The target is the putative exodeoxyribonuclease 8 PDDEXK-like domain-containing protein.

Target sequence: MTRTQFLLTQENYHSTEANREYFSVSQFKDFNECQAKAVAKINGGFEESYGNALLVGSYTHAAFESETAFAELVEENAELIFKKRGGKYAEFEQADLMIEALKNDKFAMFAMEGEKEIILTAEMFGVPWKAKIDSINHQRNTFTDLKTTRSLSQRLWSDKYQKYVSFVEAWDYVLQMAVYREIIHQNTGFYYSPYIVAVTKEDPPDKAVLHFDDSRYQFELDFVEHLIEQFKALKAGDAEPSRCEKCAYCRGTKQLKDTIEIGELV

Starting nanobody, numbered sequentially along the chain: QLQLVESGGGLVQAGGSMRLSCAASRNIIDYAMGWHRQAPGKQRELVAKIGREVIFSADSVKGRFTISRDNTKNTVYLQMNSLKVEDTAVYYCAARELRSEKDYWGQGTQVTVSS

Every structure and binding outcome here is computed, not measured.

## Variant 1: E53Q

Q: Does E53Q, in CDR2, gain or lose predicted affinity compared with the starting template?

A: It gains affinity in the prediction and becomes the template. Glutamine keeps glutamate's contacts with target L120, T121 and N187, and adds packing and a hydrogen bond to N187. Binder R52 also engages N187, though binder K62 loses its salt bridge to target E115. An amide, which both donates and accepts hydrogen bonds, may suit this uncharged patch better.

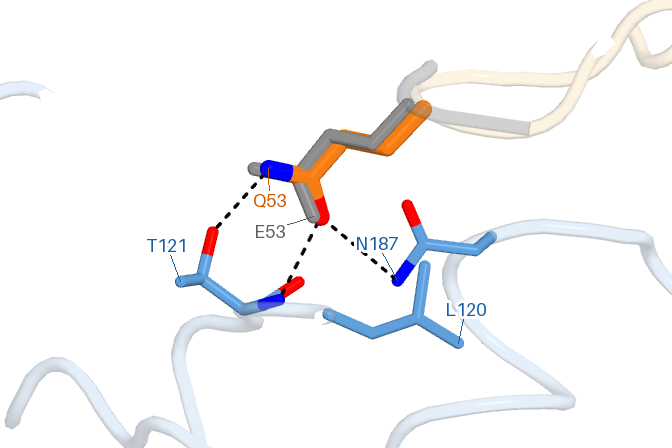
E53Q beside target L120, T121 and N187, with the old side chain gray, the new one orange and target residues blue. Dashes in these pictures mark polar contacts in a single prediction; the description keeps to bonds found in a majority of the models.

## Variant 2: F56Y

Q: Does F56Y, in CDR2, help or harm modelled binding?

A: It harms it. Both rings rest against target H138 and Q139, and tyrosine adds a hydrogen bond to Q139. Losses elsewhere may outweigh that gain, including the bonds from binder K49 to the target's H138 backbone and from binder Q53 to target N187.

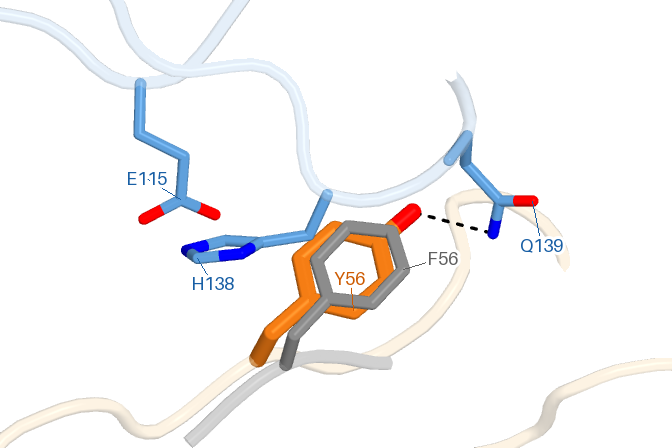
F56Y near target E115, H138 and Q139.

## Variant 3: G51E/I55L/F56L/R96Y

Q: Does G51E/I55L/F56L/R96Y improve predicted binding, or is it a liability?

A: It's a severe liability, leaving no reliable binding pose. The replacements remove the CDR2 ring that lies against target H138 and the CDR3 arginine that bonds to the backbone of target G189, but no single one can be blamed.

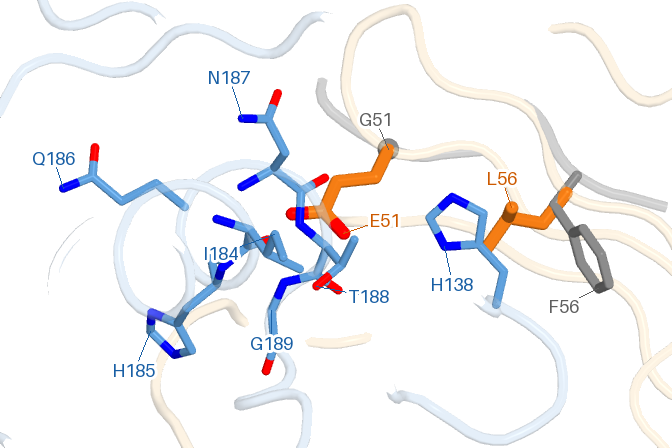
F56L and G51E laid onto the template's pose, near target H138 and N187.

## Variant 4: L98Q

Q: True or false: L98Q, in CDR3, is predicted to outperform the template.

A: False, it is expected to underperform. Leucine packs against target T188, while glutamine instead hydrogen-bonds to the backbone of target Q186, and binder R52 loses its packing with target N187. Nonpolar contact seems worth more here than the new bond.

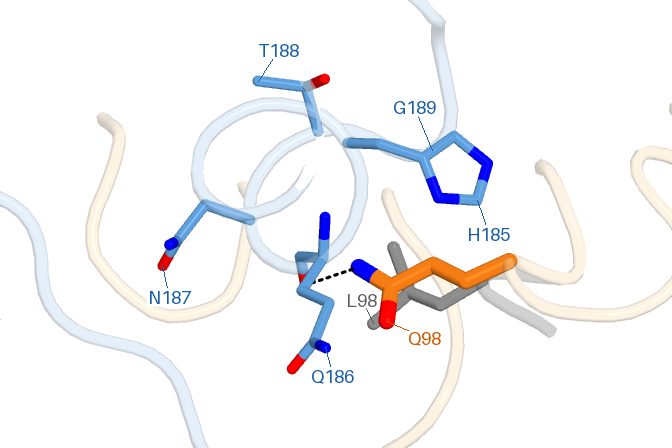
L98Q beside target Q186, N187 and T188.

## Variant 5: G51L/R52K/I55M/L98W

Q: Does G51L/R52K/I55M/L98W gain or lose predicted affinity?

A: It loses a great deal, and its position on the target becomes uncertain. In the template, binder R52 meets target N187 and binder L98 meets target T188. Extra bulk at binder positions 51 and 98 could crowd that helix end, though the effects can't be separated.

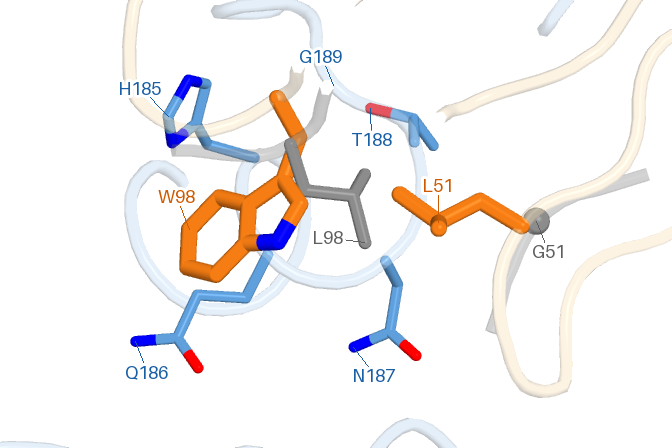
L98W and G51L near target H185 through G189.

## Variant 6: G51A/Q53L/V54I/L98G

Q: Put plainly, does G51A/Q53L/V54I/L98G help or harm?

A: It badly harms predicted binding, and no convincing complex emerges. Leucine cannot reproduce the side-chain hydrogen bonds from binder Q53 to target T121 and N187, and glycine has no side chain to lay against target T188. Either loss could contribute, as could the other replacements.

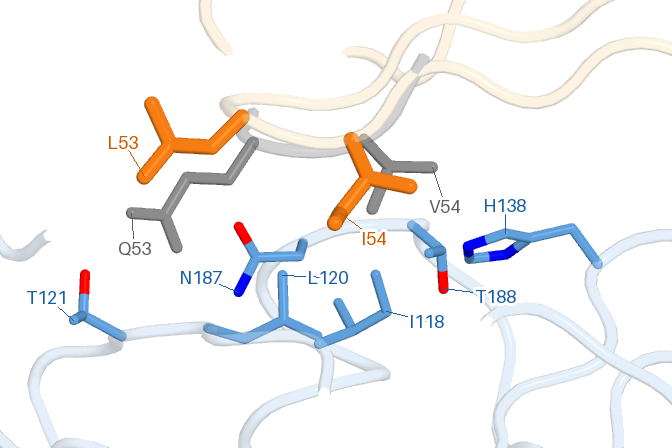
Q53L and V54I laid onto the template's pose, near target T121, H138 and N187.

## Variant 7: G51N/R52Y/I55N/F56V

Q: Is G51N/R52Y/I55N/F56V an improvement or a liability for modelled binding?

A: It's a major liability, with no trustworthy pose to inspect. Binder G51 and I55 only graze the target in the template, whereas R52 and F56 contact target N187 and H138 respectively. Changing them together may reshape CDR2 as well as its contacts.

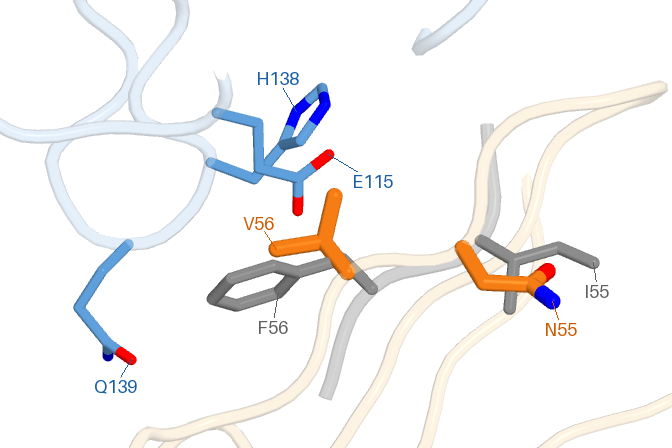
F56V and I55N laid onto the template's pose, near target E115, H138 and Q139.

## Variant 8: F56M

Q: True or false: F56M is expected to bind better than the template.

A: False, it is predicted to fall far behind and cannot be placed reliably. Methionine is hydrophobic too, but flexible and ringless. That suggests target H138 and Q139 favor phenylalanine's flat aromatic face.

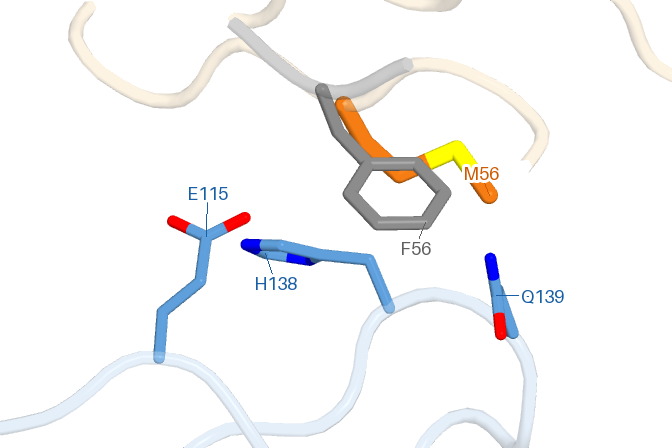
F56M near target E115, H138 and Q139.

## Variant 9: G51K

Q: Does G51K, in CDR2, gain or lose affinity in the prediction?

A: It loses heavily, and the binding pose is unresolved. Glycine only brushes target N187, so lost contacts don't explain this. There may be no room for lysine, or the loop may need glycine's backbone flexibility.

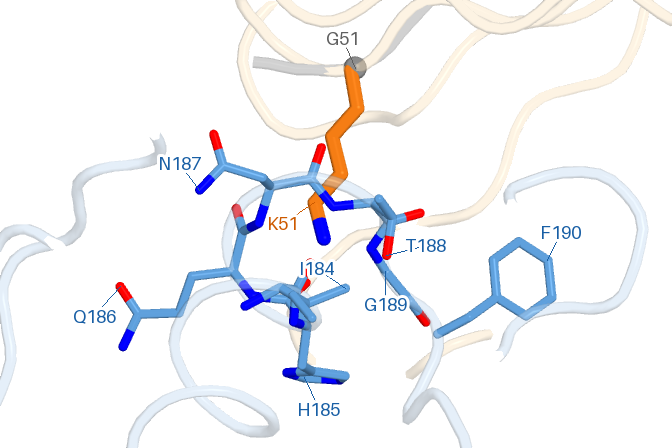
G51K laid onto the template's pose, beside target I184 through F190.

## Variant 10: E101H

Q: Does E101H, in CDR3, help or harm computed binding?

A: It harms it. Like glutamate, histidine hydrogen-bonds to target H185 and packs against H185 and Y191. The contacts offer no explanation, though losing the negative charge may matter.

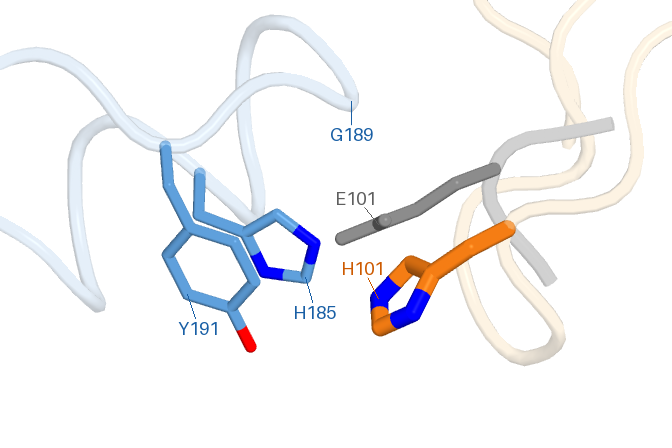
E101H beside target H185, G189 and Y191.

## Variant 11: E101D

Q: Does E101D improve predicted binding, or is it a liability?

A: It improves it, and the template now carries E53Q/E101D. The shorter aspartate gives up target H185 and Y191 and finds no steady partner, while the backbone of binder D59 gains a hydrogen bond to target Q139. The benefit may be indirect, through a small shift in how the nanobody sits.

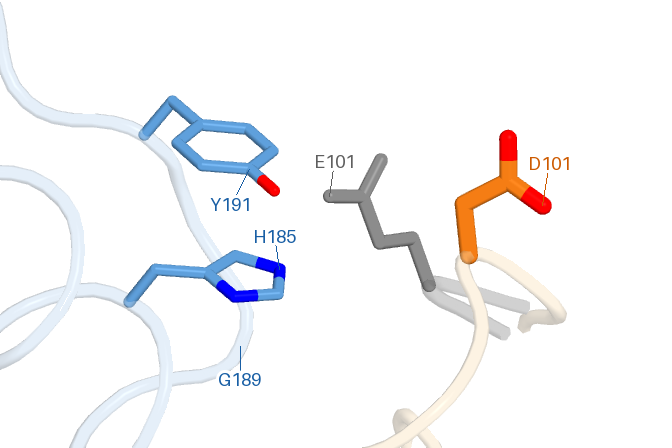
E101D near target H185, G189 and Y191.

## Variant 12: V54I

Q: True or false: V54I, in CDR2, is predicted to beat the template.

A: False, its modelled binding is weaker. Both side chains sit against target H138 and T188, so the contacts don't reveal why. The extra carbon may fit poorly in a space that valine already fills.

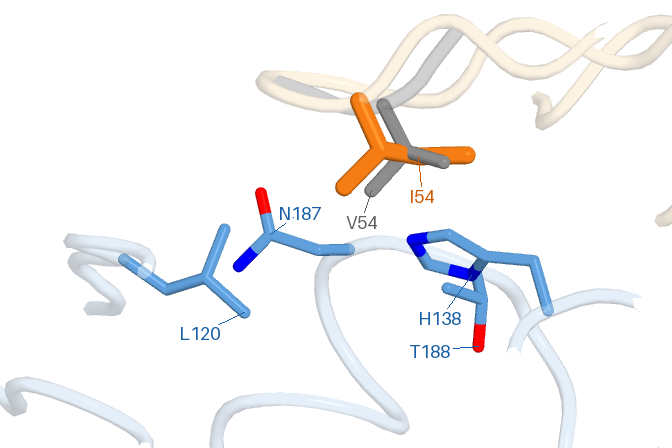
V54I beside target H138 and T188.

## Variant 13: L98H

Q: Does L98H gain or lose predicted affinity relative to the template?

A: It loses by a wide margin, with no dependable pose. Histidine puts a polar ring where leucine meets target T188. Together with L98Q, this points to a preference for a nonpolar side chain.

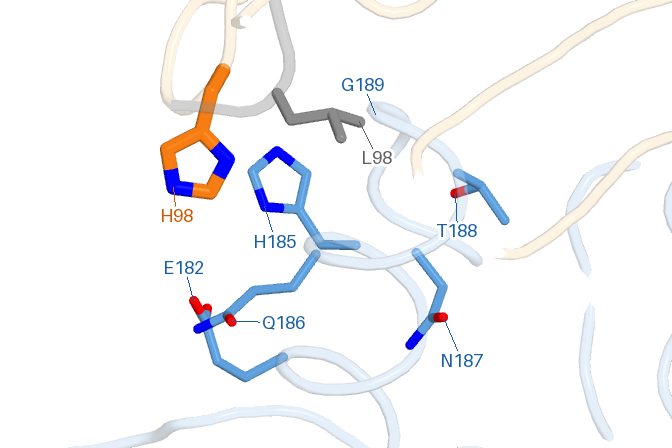
L98H near target H185, Q186 and T188.

## Variant 14: K49T

Q: Does K49T, in CDR2, help or harm modelled binding?

A: It harms it greatly, and the nanobody finds no clear placement. Lysine packs against target H138 and hydrogen-bonds to its backbone, as well as to target N141 and Y192. Threonine is probably too short to reach these partners.

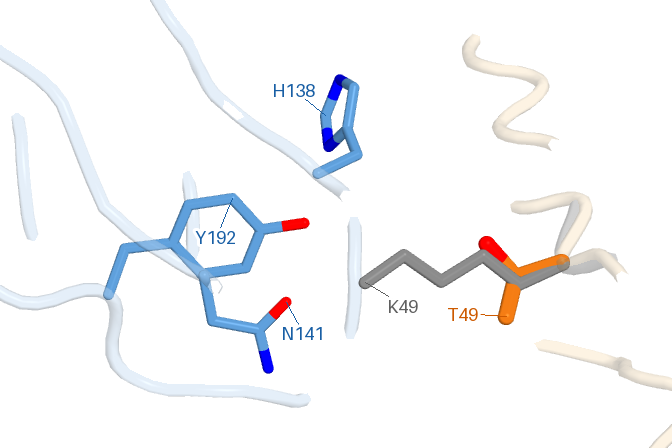
K49T laid onto the template's pose, near target H138, N141 and Y192.

## Variant 15: A32P/A58S/R96K/D101E

Q: Does A32P/A58S/R96K/D101E improve predicted binding, or is it a liability?

A: It improves it and becomes the template. In CDR1, proline keeps alanine's contact with target T188 and adds G189. Binder S58, like alanine, hardly reaches target Q139. Binder K96 still meets target G189 but lacks arginine's hydrogen bond there and its packing with F190, while the restored E101 regains target H185.

Elsewhere, binder L98 now lies against target H185 and Q186, and binder R52 and Q53 lose backbone bonds to target N187. Better packing around the helix end may outweigh the lost bonds, but no single replacement can take the credit.

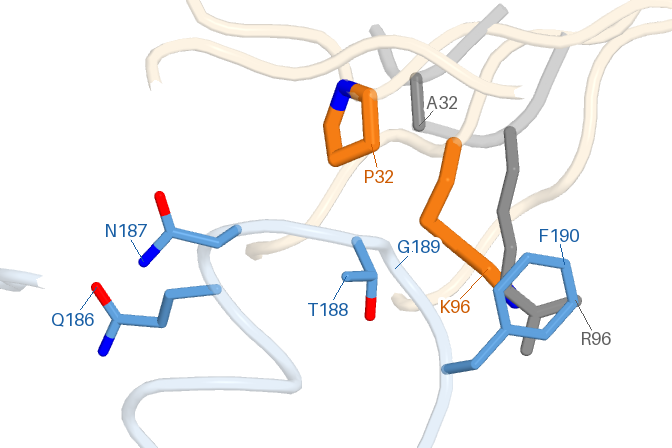
A32P and R96K beside target T188, G189 and F190.

## What this target wants

The best design is variant 15, which differs from the start by A32P/E53Q/A58S/R96K. It is predicted to bind far better than the starting nanobody, and its interface is modelled with confidence.

Final sequence: QLQLVESGGGLVQAGGSMRLSCAASRNIIDYPMGWHRQAPGKQRELVAKIGRQVIFSSDSVKGRFTISRDNTKNTVYLQMNSLKVEDTAVYYCAAKELRSEKDYWGQGTQVTVSS

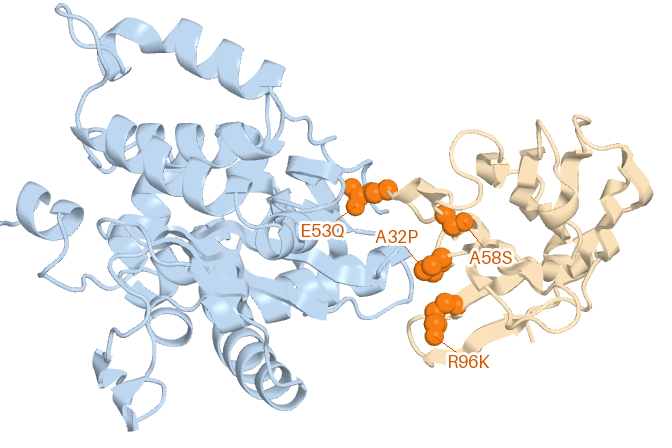
The final complex, with the target pale blue, the binder pale orange and side chains that differ from the start as orange spheres.

The predictions favor an interface built largely on CDR2. They call for a long hydrogen-bond donor, K49, to reach target H138, N141 and Y192, and a neutral amide, Q53, beside target L120 and T121. Compact V54 suits target H138 and T188, and the plain aromatic ring of F56 suits target H138 and Q139, with framework D59 also bonding to Q139.

Around target H185 through G189, the predictions favor nonpolar leucine at binder position 98 and an acidic residue at 101, whose best length may depend on its neighbors. Binder P32 and K96 also meet this stretch, but are supported only as part of a combination.

The modelled results argue against shortening binder K49, enlarging V54, removing or hydroxylating the F56 ring, or making position 98 polar. Binder G51 looks best left alone, since every variant that replaces it fares far worse. An added hydrogen bond does not guarantee better predicted binding when existing contacts are lost along the way.